Designing a minibinder against a pyridoxamine 5'-phosphate oxidase N-terminal domain

How can one small protein complement a surface that mixes exposed nonpolar side chains with arginines, lysines and histidines? Nonpolar groups need covering, while polar groups that lose water need new partners. This site belongs to a pyridoxamine 5'-phosphate oxidase N-terminal domain-containing protein from a Gammaproteobacteria bacterium. All structures and binding effects here are computed, and none has been tested by experiment.

Target sequence: MADVAFDDIETRLRLITDRIVWCTFATVDRSGKPRSRILHPIWEGPTGWIATGRHSHKEKHLASNPFVSLTYWDPAHEQAMIDCEASWEDGPDEKQRVWTLFGDTPPPLGYDLGMLWKDVEDPTFGLLRLRPWRISVGSLGDVMAGKPDIVCHL

Starting binder, 67 residues: QLVEGLSKSELIEKIKIAAESKDKAAVAKYARNFMKKVYNDGDDDDDDDDDDDDADRIIFYVIVLMQ

Backbone model:
């Protein structure tokens, strides 16, 4: 396992996240059981952003346990595992900035949040901030070649 | 209004029909109302979390249609 700085993993990470786009997003419910769903993050350096429903059952999970795990994988057998602390971004200036960021990011990664929420002030609109504490990147090709996964701790 | 009276399952069906005809305005109309219904149901502490899965799948479907 090659443990590297974020600057050394970022390019390879983005080749995975920006190509695959959709991840499995795991939370822990109030009783300690894992739950998962498919979500669409965008990334600014190490920070991840997810637009989702603000008042949802994920809210209850995150209130009791803010730690989440993301998996990107596809049939090419490239993968990224991103372990994060998640929190709601409720600050109006940052919400507006990130709302604009989603719309300004080219498809398929960015999209028009207005298709789902009237505007940034829509009470049903939620913005999750993801702060990774561990990132790993690997592929089946690397495993078969005897190459270790790349890991970054933040 | 007509849209506000639709159930979650009726809204999903309307989204599918609008998407098949590439009607972005109708997709947005029905999808926004679906998000409101999920929001209103999120206050029920006894739900088994199925509504979260439905909302996230609708977000996925709308994103795919807008590409």
């Amino acid at each position: 396992m090659a443990d590297v700085a974020f600057d050394d993993i970022e390019t390879r990470l983005r080749l995975i996240t920006d190509r695959i786009v959709w991840c499995t997003f795991a939370t822990v419910d109030r009783s300690g059981k894992p739950r998962s769903r498919i979500l669409h993050p965008i990334w600014e350096g190490p920070t991840g952003w997810i637009a989702t429903g603000r008042h949802s059952h994920k809210e209850k999970h995150l209130a009791s346990n803010p730690f989440v795990s993301l998996t990107y994988w596809d049939p090419a057998h490239e993968q990224a595992m991103i372990d994060c602390e998640a929190s709601w971004e409720d600050g109006p200036d940052e919400k507006q900035r990130v709302w604009t960021l989603f719309g300004d990011t080219p498809p398929p990664l960015g999209y028009d949040l207005g298709m789902l929420w009237k505007d940034v002030e829509d009470p049903t609109f939620g913005l999750l901030r993801l702060r990774p504490w561990r990132i790993s990147v690997g592929s089946l090709g690397d495993v078969m070649a005897g190459k270790p996964d790349i890991v970054c701790h933040l | 209004q007509l849209v506000e009276g639709l159930s979650k399952s009726e809204l999903i069906e309307k989204i599918k029909i609008a998407a098949e005809s590439k009607d972005k305005a109708a997709v947005a109309k029905y999808a926004r109302n679906f998000m409101k219904k999920v929001y209103n149901d999120g206050d029920d502490d006894d739900d088994d979390d199925d509504d979260d899965d439905d909302a996230d799948r609708i977000i996925f479907y709308v994103i795919v249609l807008m590409q």

Each round makes substitutions in the parent sequence, the best binder so far, and they carry forward only if they improve on it.

1. What do Met35→Gln, Tyr39→Leu, Asp43→Asn and Asp47→Glu do together? They are predicted to weaken binding. In the binder's second helix, Gln35 trades methionine's nonpolar contact with target Leu116 for hydrogen bonds to that residue's backbone and to Trp117, while Leu39 keeps tyrosine's partners. The two loop positions lose only marginal contacts. An amide may cover this greasy patch poorly, though no substitution is isolated.

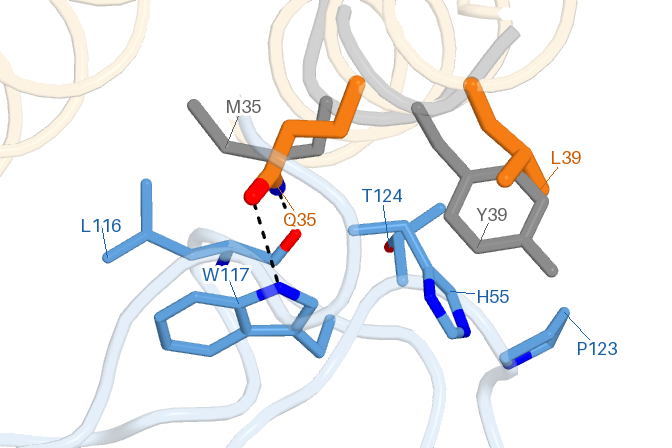
Tyr39→Leu and Met35→Gln near target His55, Leu116, Trp117, Pro123 and Thr124, with old side chains gray, new ones orange and target residues blue. Only one of the repeated predictions is pictured each time, with dashes for its possible hydrogen bonds; some don't hold up in repeat predictions, and the text doesn't count them.

2. How does the binder fare with Val27→Trp, Asp47→Ile, Asp48→Phe and Asp52→Lys? It is predicted to bind far worse, and cannot be placed reliably. Val27 had rested against target Met115, and Asp52 had hydrogen-bonded to the backbone of target His57 and Lys58. Removing acids and adding a positive charge beside a basic surface may be responsible.

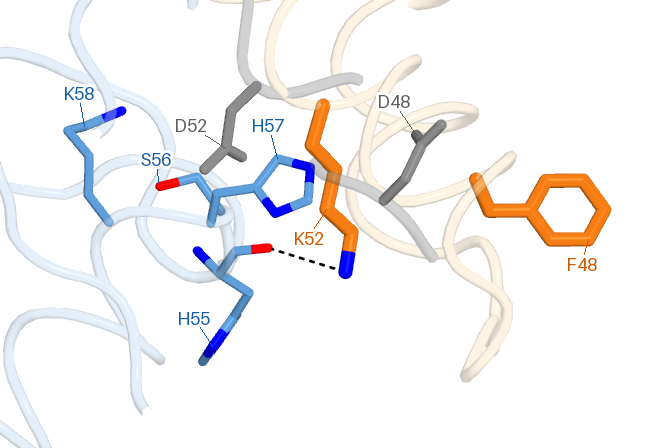
Asp52→Lys and Asp48→Phe near target His55, Ser56, His57 and Lys58.

3. What follows from Asp50→Pro? Predicted binding hardly changes. Proline restricts the backbone, but neither residue at this loop position engages the target consistently. Nearby binder Asp43 and Asp46 gain backbone hydrogen bonds to target His55 and His57, without evident benefit.

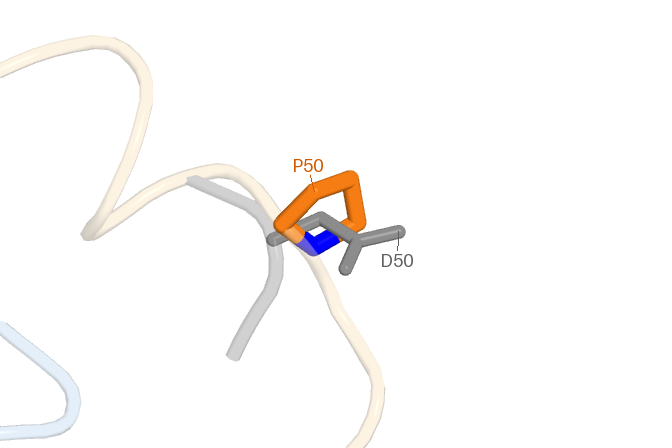
Asp50→Pro, with no target residue near enough to draw.

4. What happens with Val27→Glu, Met35→Gln, Asp49→Tyr and Gln67→Asn? The modelled interaction gets much weaker, leaving no trustworthy arrangement to inspect. In the parent sequence, Asp49 forms a salt bridge with target Arg35 and hydrogen-bonds to His57, while Val27 and Met35 cover target Met115 to Trp117. Disturbing both the charged and nonpolar regions may be too costly.

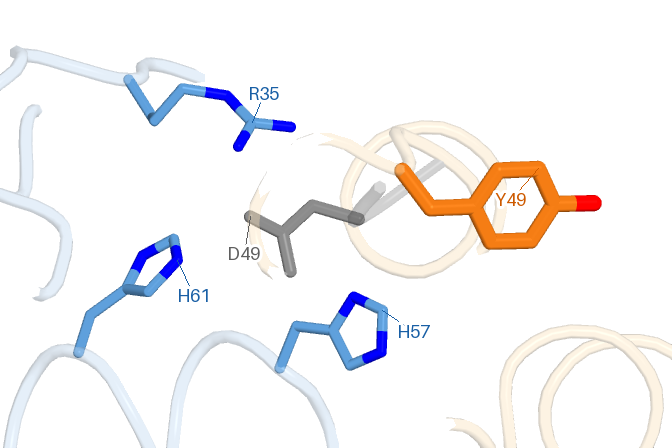
Asp49→Tyr near target Arg35, His57 and His61.

5. What is the effect of Met35→Val with Ile63→Arg? The pair is predicted to destabilize the complex. The shorter Val35 still reaches target Trp117 but loses Leu116. In the third helix, Arg63 keeps isoleucine's contacts with target Trp22, His40 and Tyr111 and hydrogen-bonds to the Pro108 backbone. That bond may not repay the thinner packing or the cost of placing a charge among aromatic rings.

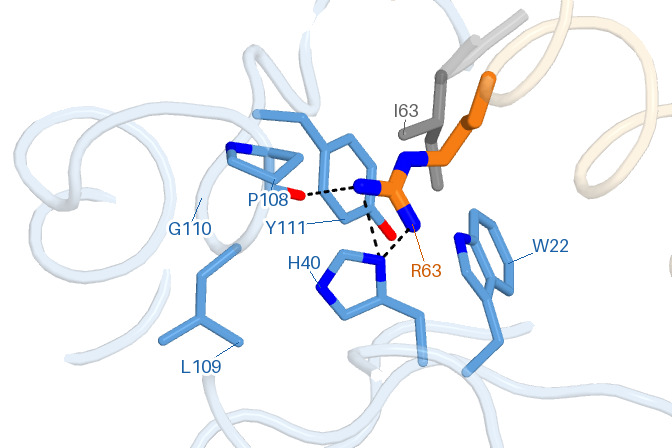
Ile63→Arg near target Trp22, His40, Pro108 and Tyr111.

6. How do Ala55→Asp and Phe60→Gln, both in the third helix, affect the complex? They are predicted to stabilize it, and both enter the parent sequence. Where alanine had no lasting contact, Asp55 forms a salt bridge with target Lys58 and a hydrogen bond to the Gly53 backbone. Gln60 keeps phenylalanine's contact with target Trp22 and hydrogen-bonds to the Ile38 backbone. Both polar groups find partners, so either could contribute.

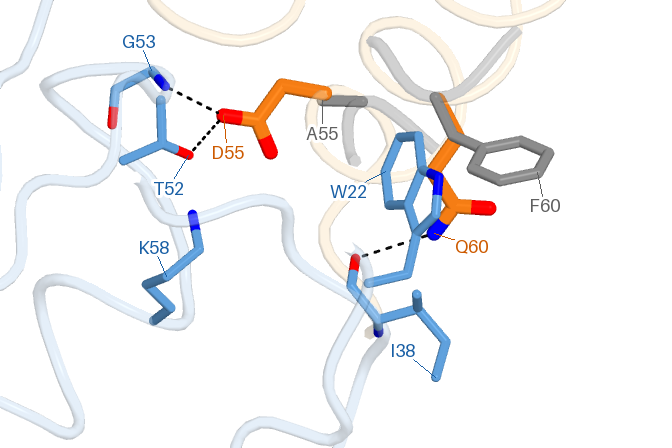
Phe60→Gln and Ala55→Asp near target Trp22, Ile38, Gly53 and Lys58.

7. What does Gly42→Val do in the binder's loop? The modelled interaction gets stronger, and valine is kept. Glycine only grazed target His55 and Lys60, whereas valine lies against His55 and Ser56 and makes a backbone hydrogen bond to His55. Binder Asp43 and Asp44 also gain hydrogen bonds, suggesting that the branched residue both adds surface and steadies the loop.

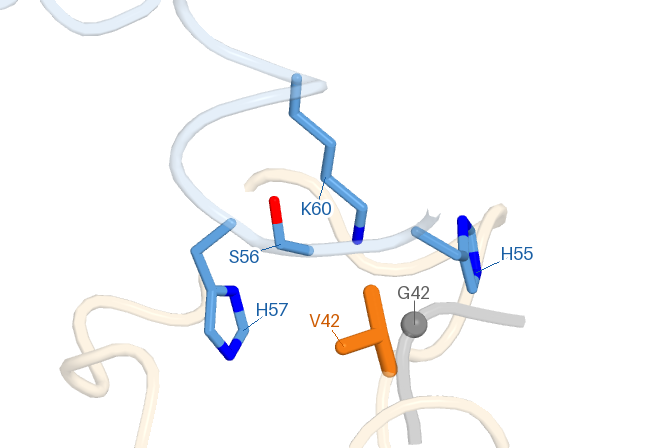
Gly42→Val near target His55, Ser56, His57 and Lys60.

8. What comes of Arg32→His with Asp52→Gly? The design is predicted to bind about as well as before, so neither is kept. His32 preserves arginine's packing along target Leu116 to Lys118 and its hydrogen bond to the Gly114 backbone, and adds one to the Trp117 backbone. Gly52 gives up a salt bridge with target Arg35. Gain and loss may cancel.

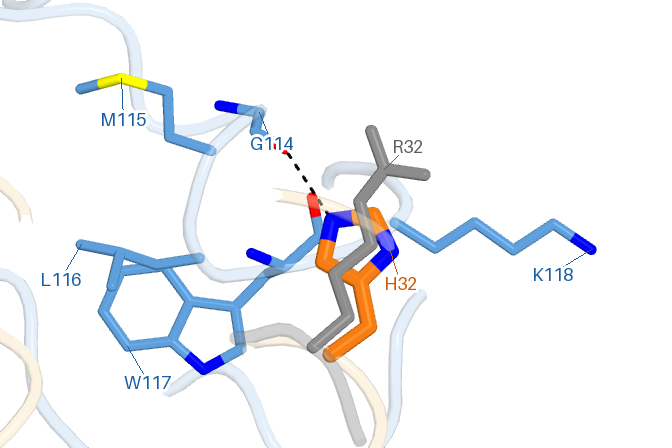
Arg32→His beside target Gly114 to Lys118.

9. What if Arg32→His and Asp52→Gly come with Asp49→Ser and Ile63→Val? This design is predicted to bind better and becomes the parent sequence. His32 and Gly52 behave much as in round 8. Asp49 no longer held the target in the preceding parent, but Ser49 hydrogen-bonds to target His57 and, through its backbone, to Arg35. Val63 stays against target Trp22 and Tyr111 while releasing His40. The comparison points to Ser49, Val63 or both, at least in this combination.

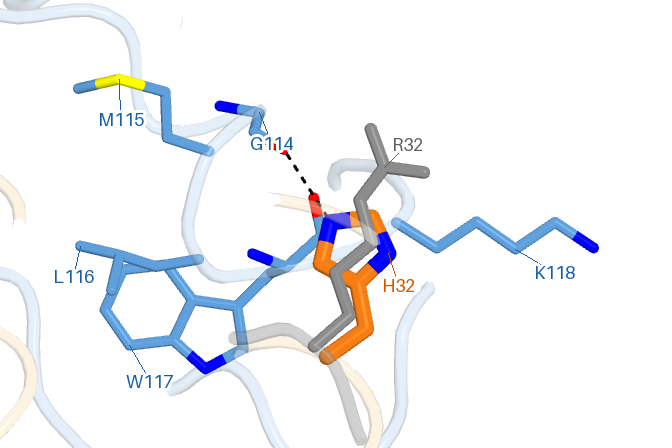
Arg32→His with target Gly114, Met115, Leu116, Trp117 and Lys118.

10. What does Asp47→Glu do alone? It leaves the modelled interaction essentially unchanged. Asp47 now secures the loop through a salt bridge with target Arg30 and backbone hydrogen bonds to Arg35 and His61. The longer glutamate keeps the salt bridge but loses the His61 bond and brings its charge near target Asp29. Either acid seems acceptable.

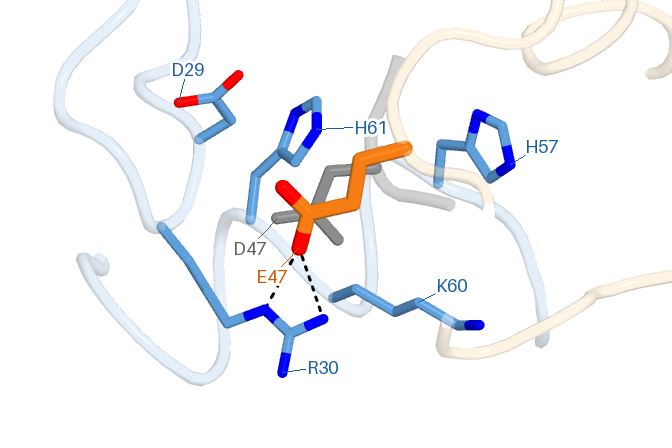
Asp47→Glu near target Asp29, Arg30, His57, Lys60 and His61.

11. How does Tyr39→Ala fare alongside Asp47→Glu? Predicted binding stays about level. Glu47 again pairs with target Arg30, while Ala39 largely abandons the ring's contacts with target His55, Pro123 and Thr124. Since glutamate alone made little difference, the tyrosine appears to contribute less than its contacts suggest.

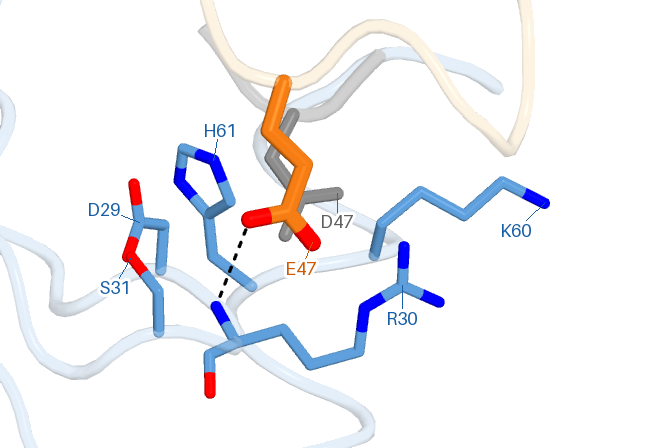
Asp47→Glu near target Asp29, Arg30, Ser31, Lys60 and His61.

12. What results from Asp43→Asn with Asp47→Glu? The complex is predicted to be about as stable as before. Residue 43 only brushes target His57 in either form, so its charge seems dispensable. Glu47 retains the salt bridge to target Arg30 and hydrogen-bonds to His61, but remains close to the like-charged Asp29.

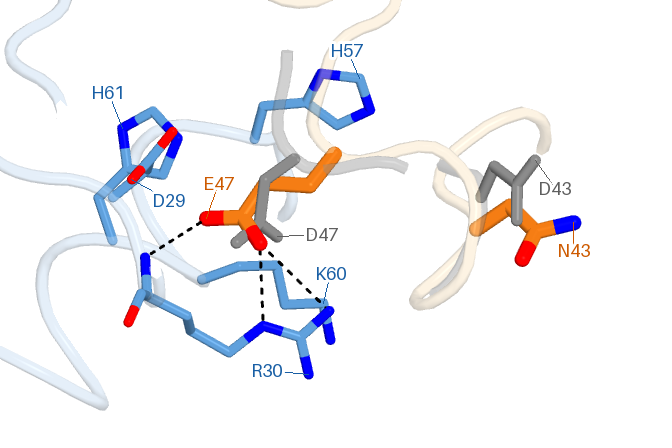
Asp47→Glu and Asp43→Asn near target Asp29, Arg30, His57, Lys60 and His61.

13. What do Lys24→Ala, Asp46→Phe, Asp53→Glu and Gln67→Met do? The modelled interaction gets weaker. Ala24 loses lysine's salt bridge with target Asp112 and contact with Met115, Phe46 loses a backbone hydrogen bond to target His57, and Glu53 fails to keep the salt bridge with target Arg37. Terminal Met67 adds contact with target Tyr111, apparently too little to compensate. The losses cannot be weighed separately.

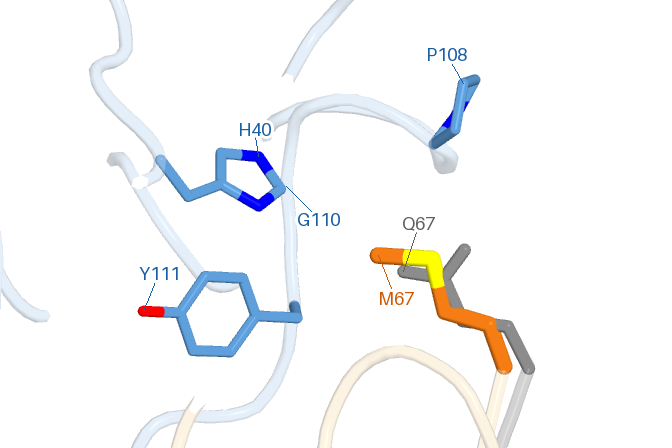
Gln67→Met near target His40, Pro108, Gly110 and Tyr111.

14. What is the effect of Lys24→Arg in the second helix? It is predicted neither to strengthen nor to weaken binding appreciably. Like lysine, arginine pairs with target Asp112 and lies against Met115, suggesting that either long, positive side chain serves.

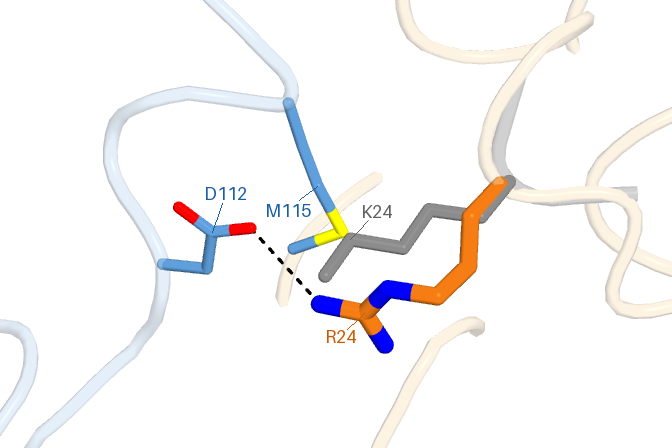
Lys24→Arg near target Asp112 and Met115.

15. What happens with Asp48→Asn and Ile58→Tyr? They are predicted to destabilize the complex severely. Asp48 in the loop and Ile58 in the third helix only skimmed target Arg35 and Leu116, respectively, and neither replacement holds a contact. Binder Ala28 and Asp44 also lose contacts, but these changes do not explain so large a drop.

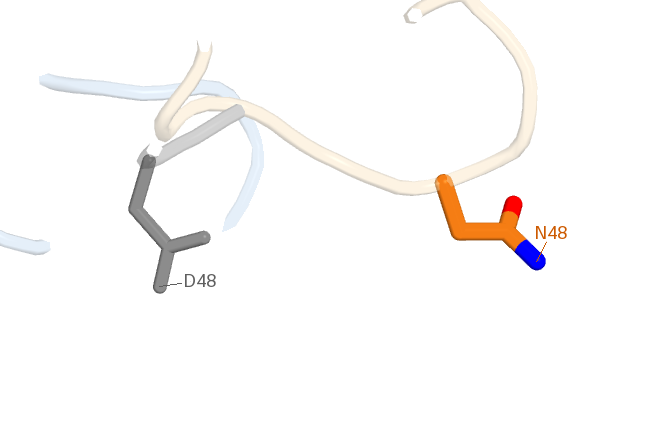
Asp48→Asn, with the old binder overlaid on the new pose and no target residue near enough to draw.

16. How do Ala28→Glu, Asp44→Gln, Asp47→Glu and Val64→Thr fare? Together they make little difference to predicted binding. Glu28 keeps alanine's contact with target Met115 and adds Gly114, though it nears the like-charged Asp112. Gln44 and Glu47 lose salt bridges to target Lys60 and Arg30, and Thr64 draws away from target Trp22. New contacts from binder Val42 to target His57 and Lys60 may offset this.

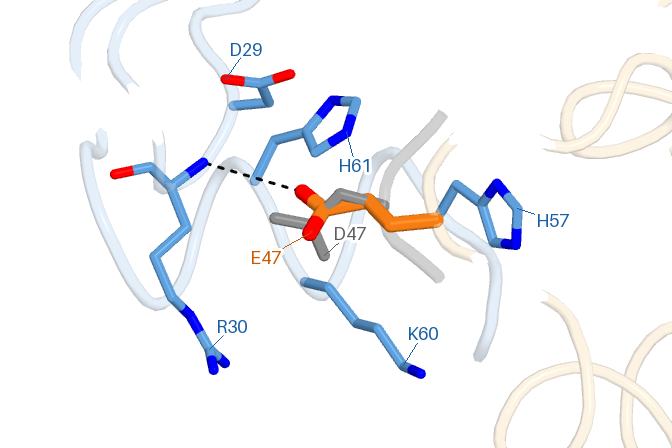
Asp47→Glu with target Asp29, Arg30, His57, Lys60 and His61.

17. What follows from Ala28→Trp with Asp46→Gln? The design is predicted to bind much worse. Trp28 extends beyond target Met115 to Trp117 and Lys118, while binder His32 loses its hydrogen bonds to the target's Gly114 and Trp117 backbone and its contact with Leu116. Gln46 also loses the backbone bond to target His57. The bulky indole may displace His32, although the loop substitution could share the cost.

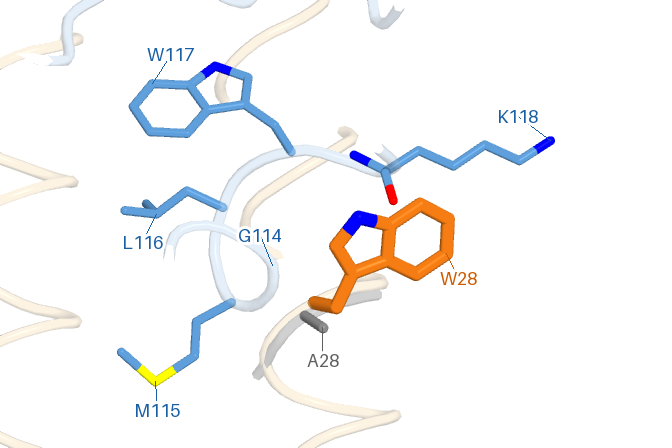
Ala28→Trp beside target Gly114 to Lys118.

The best design is that of round 9, which is predicted to bind far better than the starting binder. It carries Arg32→His, Gly42→Val, Asp49→Ser, Asp52→Gly, Ala55→Asp, Phe60→Gln and Ile63→Val, and its interface is modelled with confidence.

Final sequence: QLVEGLSKSELIEKIKIAAESKDKAAVAKYAHNFMKKVYNDVDDDDDDSDDGDDDDRIIQYVVVLMQ

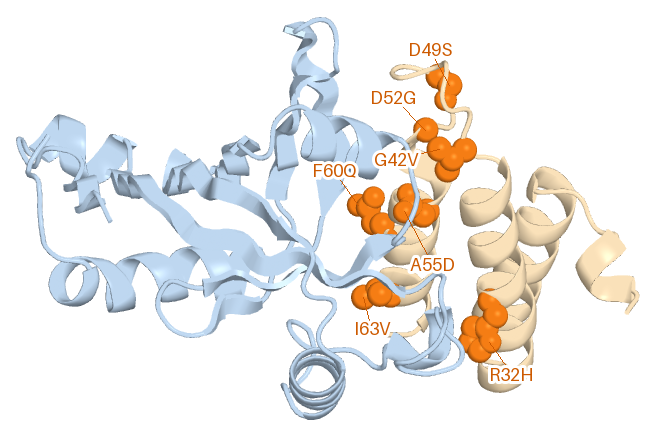
The final complex, with the target pale blue, the binder pale orange and side chains that differ from the start as orange spheres.

What does this target want? The predictions favor nonpolar cover for its Met115, Leu116 and Trp117, supplied by binder Ala28, Ala31, Met35, Ile59, Val62 and Met66. Beside that patch, they favor histidine or arginine at binder position 32 to bond with the target backbone, and lysine or arginine at 24 facing target Asp112. Binder Gln60 and a compact nonpolar residue at 63 suit target Trp22.

On the basic side, the favored design sets binder Asp53 against target Arg37, Asp55 and Asp56 against Lys58, and an acid at 47 against Arg30, although some loop salt bridges seem expendable. Binder Val42 and Ser49 fit along target His55 to His57, and valine's benefit is the only one shown in isolation.

The predictions argue against shortening binder Met35 or making it polar, placing tryptophan at 28 or arginine at 63, and exchanging loop acids for aromatic residues. These warnings, like that against Asn48 with Tyr58, come from combined substitutions, so each individual cause remains uncertain.